Minibinder variants against a Mclasvirinae helix-turn-helix domain

The starting design is a helical minibinder of 90 residues, set against a helix-turn-helix DNA binding domain protein from Mclasvirinae. The target sequence may cover just one domain of that protein.

Target: MSEQCWGGTLSSDGRIQVLENELAEARARANNAERKLAAVIDLVDRWMRDYGPGTRTEEILGPQKVSVAFVHRSIKETANDA

Starting design: SEANDAIIGTVIHKFLTILKTNVKKGLITKDQALELLFDALDELGESDEAVLAEVDEDEDEDEIDKKVSKAANKVLKKSTKKVKKVIKAN

All structures and binding changes here come from a prediction model's assessment of each variant, and none is measured.

On the binder's first helix, I8 lies against target V68 and V71, H13 against target V44 and M48, L16 against target V40, I41 and V44, and K20 against target I41. On the second, K30 and L34 cover the area around target A33 and L37, with K30 forming a salt bridge to target E34. Farther along, binder F38, L41 and D42 meet the target helix bearing H72, I75, K76 and A79, and binder D48 rests on target V68. The third helix pairs its D65 with target K65.

Every replacement is in the binder, and each mutant is compared with its parent, the best design so far.

1. L41→Q is predicted to weaken binding sharply. In the parent, this second-helix leucine sits against target H72 and I75. The mutant cannot be placed reliably on the target, so there are no new contacts to inspect. A polar amide is plausibly a poor substitute for leucine beside the hydrocarbon side chain of target I75.

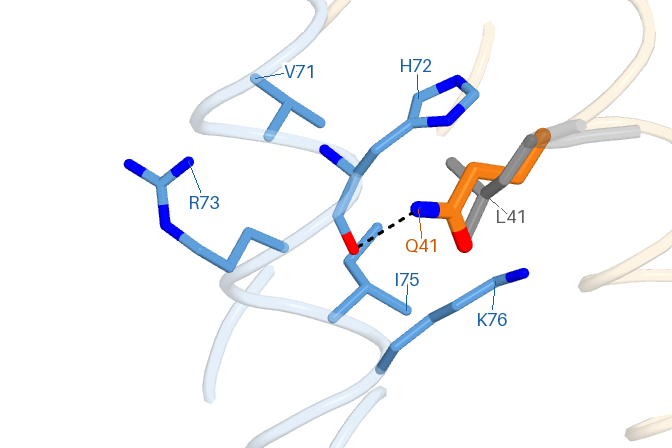
L41→Q, with the old side chain in gray, the new one in orange, and target V71, H72, R73, I75 and K76 in blue. In every panel, a dashed line is a polar contact in that particular model; only those that persist from model to model count as bonds in the text.

2. L16→T is expected to hurt. Leucine reaches from the first helix to target V40, I41 and V44, whereas threonine only grazes the last two. Elsewhere, binder I12 and L37 gain contacts, while binder K30 and F38 lose some of theirs. Threonine is probably too short and too polar to cover this hydrophobic patch.

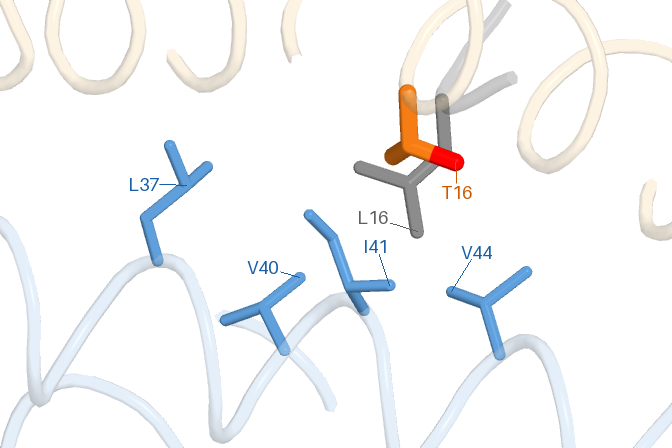
L16→T beside target L37, V40, I41 and V44.

3. Together, F38→W and L41→V are predicted to weaken binding greatly. The original residues jointly cover target H72, I75, K76 and A79, and the mutant yields no dependable bound arrangement. A larger ring might crowd the site and a shorter branched side chain might leave a gap, but the two effects cannot be separated.

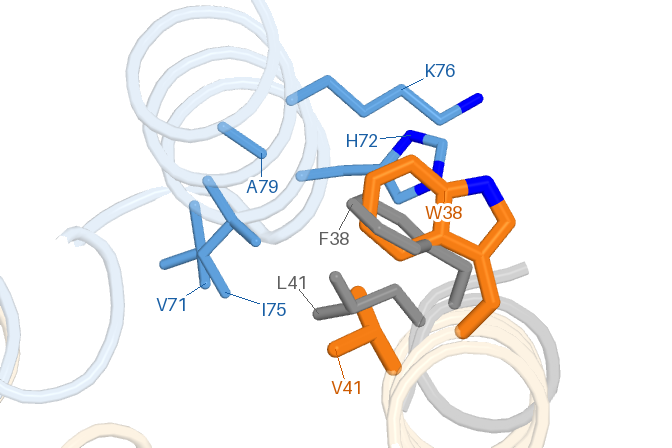
F38→W and L41→V with target V71, H72, I75, K76 and A79.

4. G45→E is predicted to strengthen binding substantially. Glycine, in the second helix, scarcely reaches target V68. Glutamate lies against target A69 and hydrogen bonds to target H72, which gives up its bond to binder D42. The gain may come from filling empty space with a well-placed partner for the histidine, and glutamate also favors a helix more than glycine does. This mutant becomes the parent.

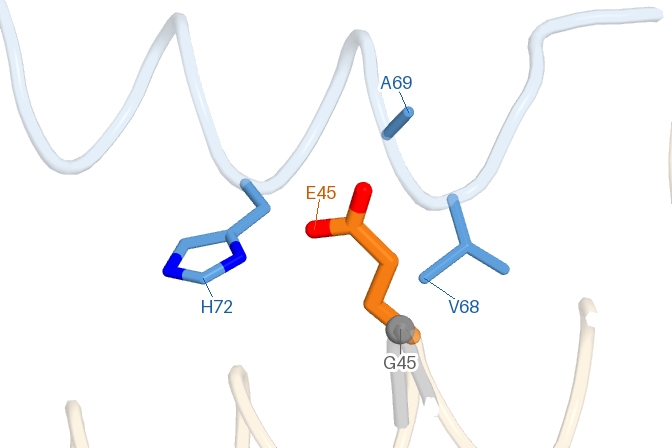
G45→E near target V68, A69 and H72.

5. F38→I is expected to hurt badly. Phenylalanine spans target I75, K76 and A79, but isoleucine retains only K76. Binder D42 recovers its hydrogen bond to target H72, and binder L34 loses target A33. The shorter, β-branched side chain seems to surrender the ring's coverage without supplying an interaction of its own in return.

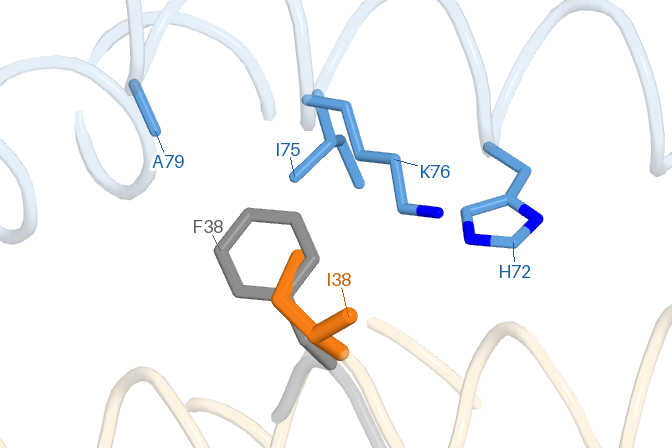
F38→I facing target H72, I75, K76 and A79.

6. D48→V is expected to help. Both side chains rest on target V68, but valine offers it a nonpolar partner and likely avoids the cost of shielding a carboxylate from water. The first helix also gains contacts, with binder I8, I12 and L16 meeting target V66, I75 and V40, respectively. The replacement joins G45→E in the parent.

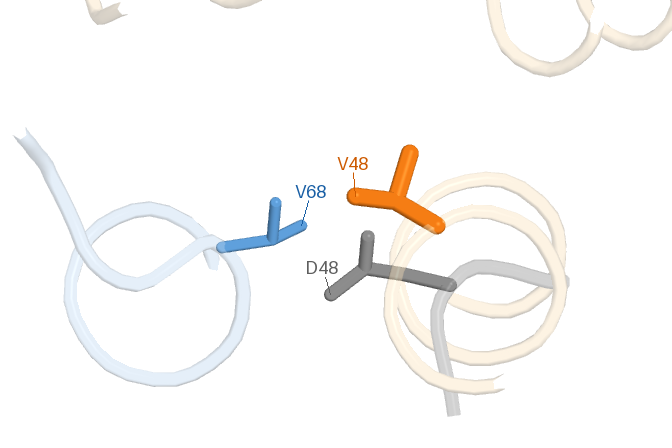
D48→V next to target V68.

7. With K20→F, binding is predicted to weaken. Either residue lies against target I41, so the ring finds no additional partner, although binder H13 gains a hydrogen bond to target D45. These contacts do not explain the loss. Lysine may simply suit a partly exposed position better.

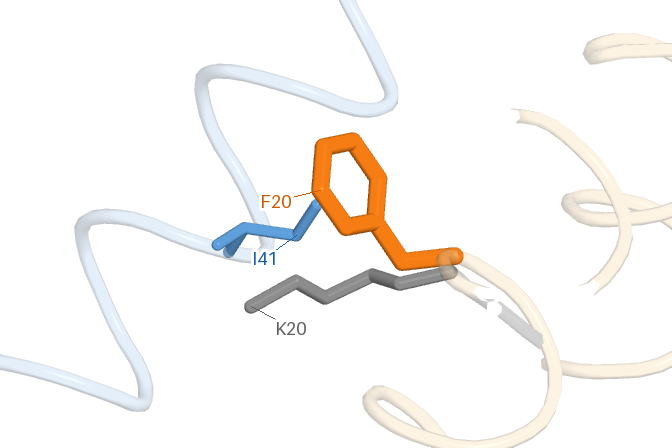
K20→F alongside target I41.

8. V48→I with E61→I is expected to leave binding about the same. Isoleucine at binder position 48 keeps the contact with target V68. On the third helix, the salt bridge from binder E61 to target K65 disappears, with no lasting contact in its place. Unless the replacements offset each other, neither the extra carbon nor that bridge matters much, and the parent stays.

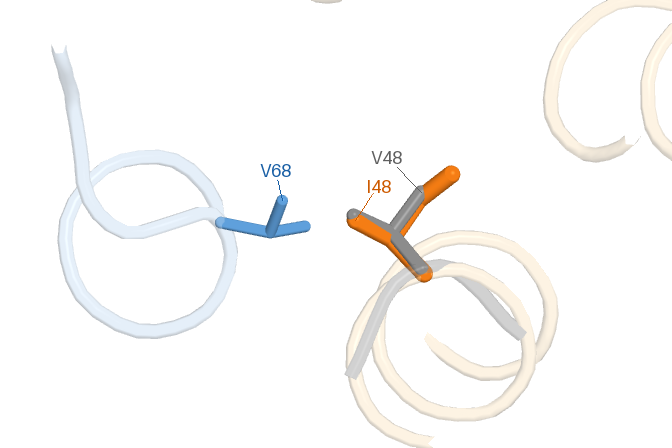
V48→I against target V68.

9. Little change in binding is predicted for I8→T. Threonine keeps target V68 but lets go of V66. Binder I12 loses target I75, while binder F38 picks up target H72. This first-helix position appears to tolerate a smaller, more polar residue, though the replacement is not kept.

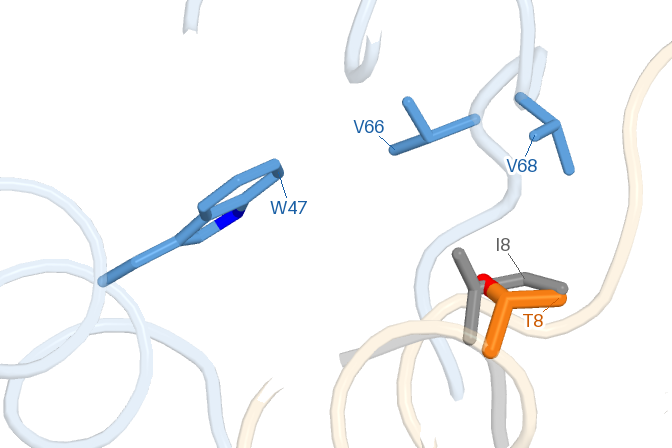
I8→T among target W47, V66 and V68.

10. The pair D5→F and D31→E is predicted to strengthen binding. Early in the first helix, aspartate touches target Q64 and V66. Phenylalanine keeps both, along with the backbone hydrogen bond to Q64, and extends to target W47, M48, Y51 and G52. At binder position 31, contact with target A33 fades to a light brush with R29 and A33. Binder H13 gains a hydrogen bond to target D45, while binder E2 and I8 lose target S67 and V66, respectively. Seating a ring among aromatic and methionine side chains is an appealing explanation, but neither replacement is tested alone. Both pass into the parent.

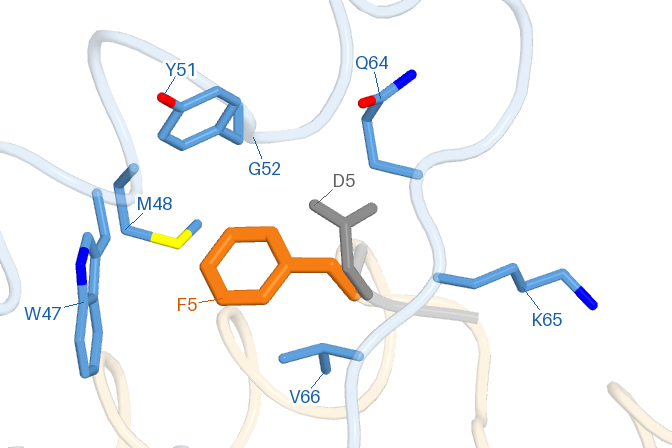
D5→F with target W47, M48, Y51, G52, Q64 and V66.

11. D42→Y is expected to make little difference. Aspartate leans on target H72, and the much larger tyrosine hardly reaches it. With binder E45 supplying the hydrogen bond to that histidine, position 42 probably contributes little. The parent keeps its aspartate.

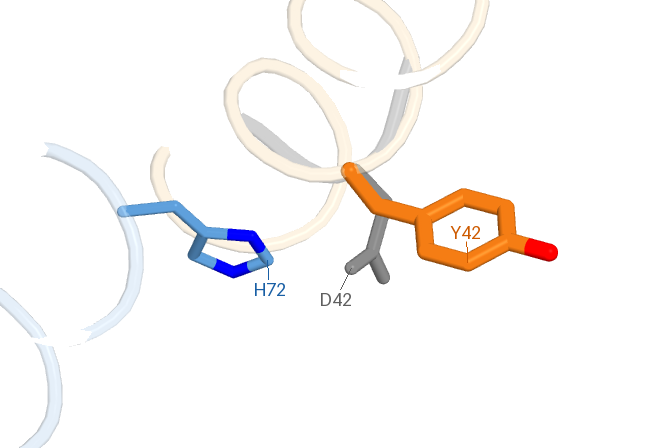
D42→Y beside target H72.

12. Combining H13→W and A33→V leaves predicted binding essentially level. Tryptophan still covers target V44 and M48 but lacks the hydrogen bond to target D45. Valine, on the second helix, firms up a marginal contact with target L37, while binder L16 loses target V40. Small gains and losses may cancel, and neither replacement is retained.

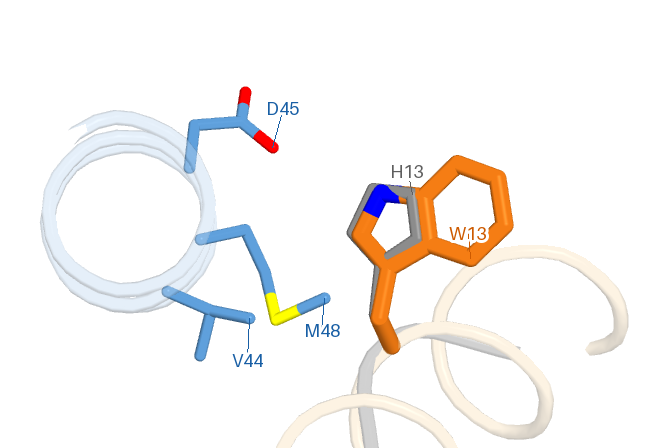
H13→W near target V44, D45 and M48.

13. K30→R is expected neither to help nor to hurt. Arginine lies across target A33, E34 and L37 as lysine does, but without the salt bridge to E34. The long side chain's packing may therefore count for more than this charge pair. Lysine stays in the parent.

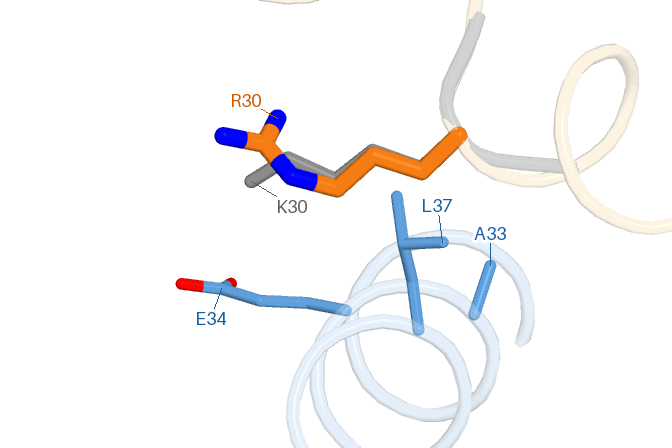
K30→R with target A33, E34 and L37.

14. A3→D with I12→W is predicted to weaken binding severely. In the binder's opening loop, aspartate preserves the backbone hydrogen bond to target V66 and adds contact with V68. Binder I12 bridges target V44 and I75, whereas tryptophan holds only I75. Nearby, binder F5 loses target M48 and binder H13 loses target V44, and new contacts such as a salt bridge from binder D42 to target K76 do not compensate. The bulky indole may push the first helix out of position, though the aspartate could share the blame.

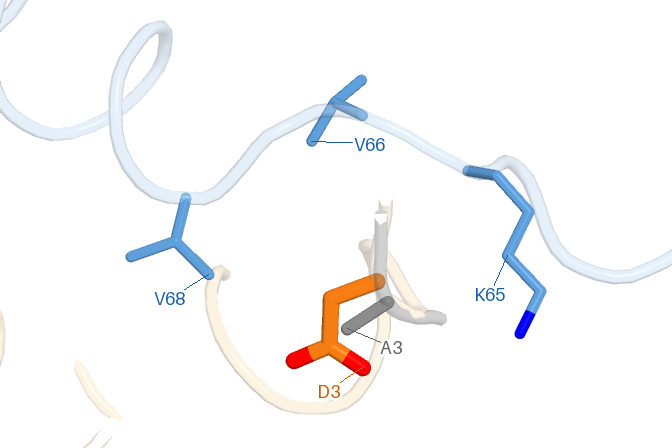
A3→D beside target K65, V66 and V68.

15. The double replacement E31→R and L41→K is expected to hurt. Arginine brings a positive charge close to target R29. Lysine keeps leucine's contacts with target H72 and I75 and adds a hydrogen bond to H72. Despite some gains elsewhere, binder I8, H13 and L16 lose their links to target V68, D45 and V40, respectively. Charge repulsion and a charged group beside hydrophobic target I75 are both plausible causes, the latter consistent with L41→Q.

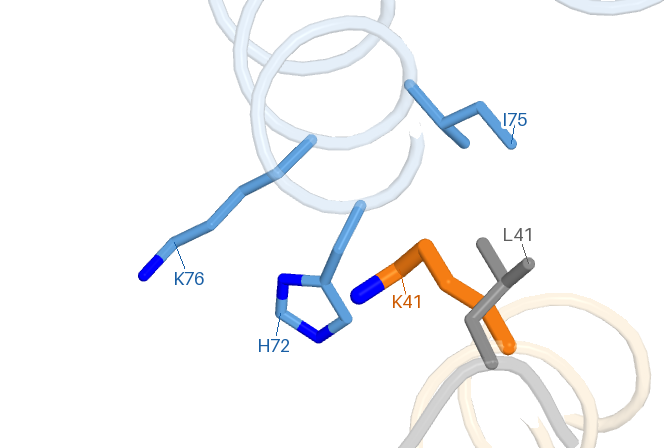
L41→K facing target H72, I75 and K76.

16. For A3→I with E61→D, predicted binding holds steady. Isoleucine adds contact with target V68 and keeps the backbone hydrogen bond to V66, which needs no particular side chain. Aspartate maintains the salt bridge to target K65. The existing interactions thus persist, and the parent is unchanged.

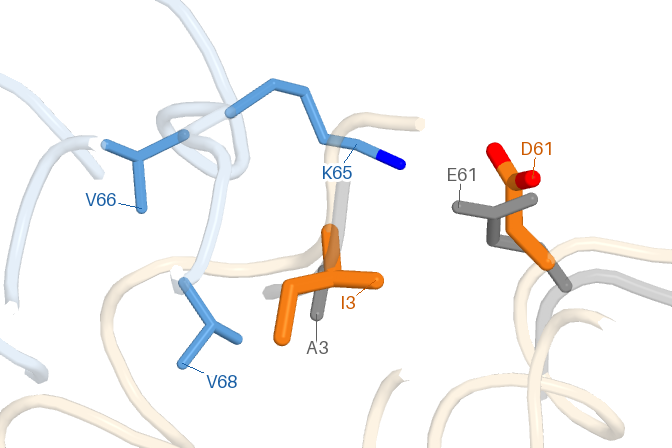
A3→I and E61→D with target K65, V66 and V68.

17. S1→M is expected to be roughly neutral. Serine only skims target V66 and S67, and methionine skims S67 alone. The binder's first residue seems too peripheral for a larger hydrophobic group to pay off, so serine remains.

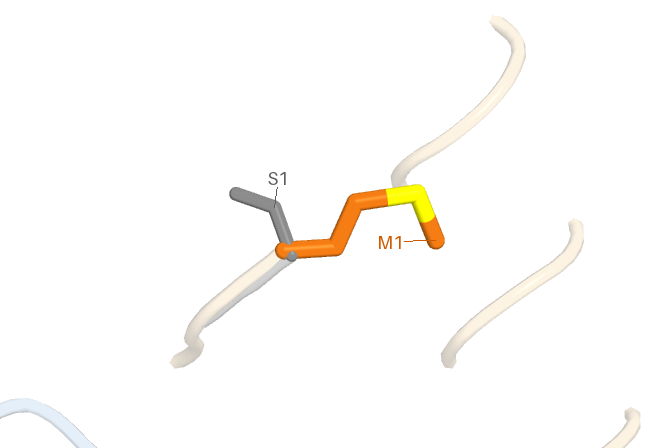
S1→M, with no target residue near enough to show.

18. F38→E is predicted to leave binding much as it is. The ring's packing across target I75, K76 and A79 gives way to a salt bridge with K76, plus contact and a hydrogen bond with target H72. These polar interactions apparently make up for the lost coverage, something isoleucine cannot offer. The parent retains phenylalanine.

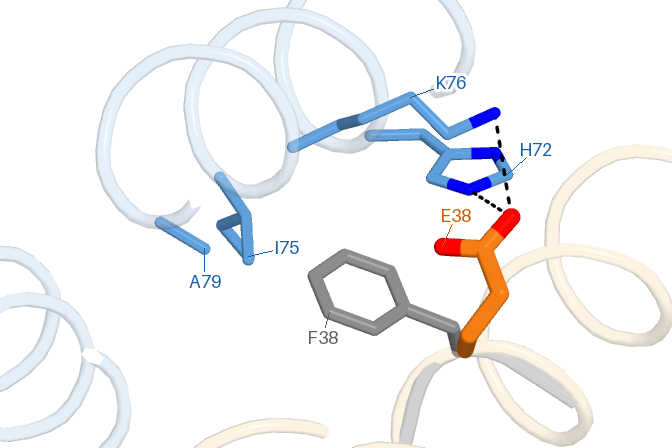
F38→E among target H72, I75, K76 and A79.

The best design of the series is mutant 10, which carries D5→F, D31→E, G45→E and D48→V. It is predicted to bind far more strongly than the starting design, and its interface is modelled with confidence.

Final design: SEANFAIIGTVIHKFLTILKTNVKKGLITKEQALELLFDALDELEESVEAVLAEVDEDEDEDEIDKKVSKAANKVLKKSTKKVKKVIKAN

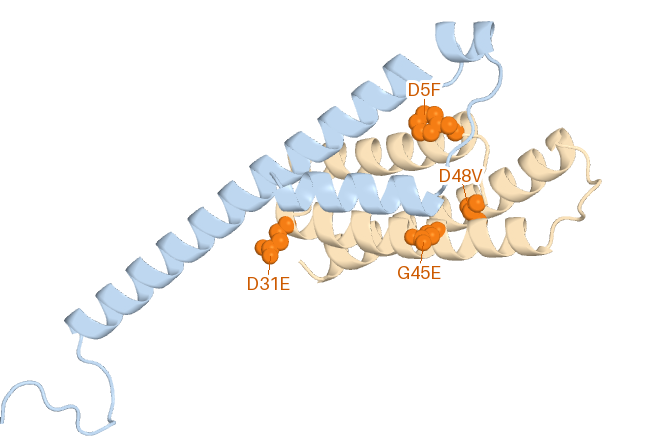
The whole final complex, with the target in pale blue, the binder in pale orange and the side chains that differ from the start as orange spheres.

The predictions favor a binder that covers the target's hydrophobic surface with side chains of matching size. That means leucine at binder position 16 for target V40, I41 and V44, leucine at 41 for target H72 and I75, and probably isoleucine at 12 between target V44 and I75. Binder position 48 does best with a branched nonpolar residue against target V68. Phenylalanine at binder position 5 fits among target W47, M48 and Y51, although its benefit is seen only together with D31→E.

Polar residues are favored where they have a specific partner, above all glutamate at binder position 45 for target H72. Binder position 38 accepts either phenylalanine for broad packing or glutamate for target H72 and K76. Binder positions 1, 8, 13, 30, 42 and 61 tolerate the replacements tried.

The predictions argue against threonine at binder position 16, phenylalanine at 20, isoleucine at 38 and a polar residue at 41. On the weaker evidence of paired replacements, they also disfavor tryptophan at binder position 12 and a positive charge facing target R29.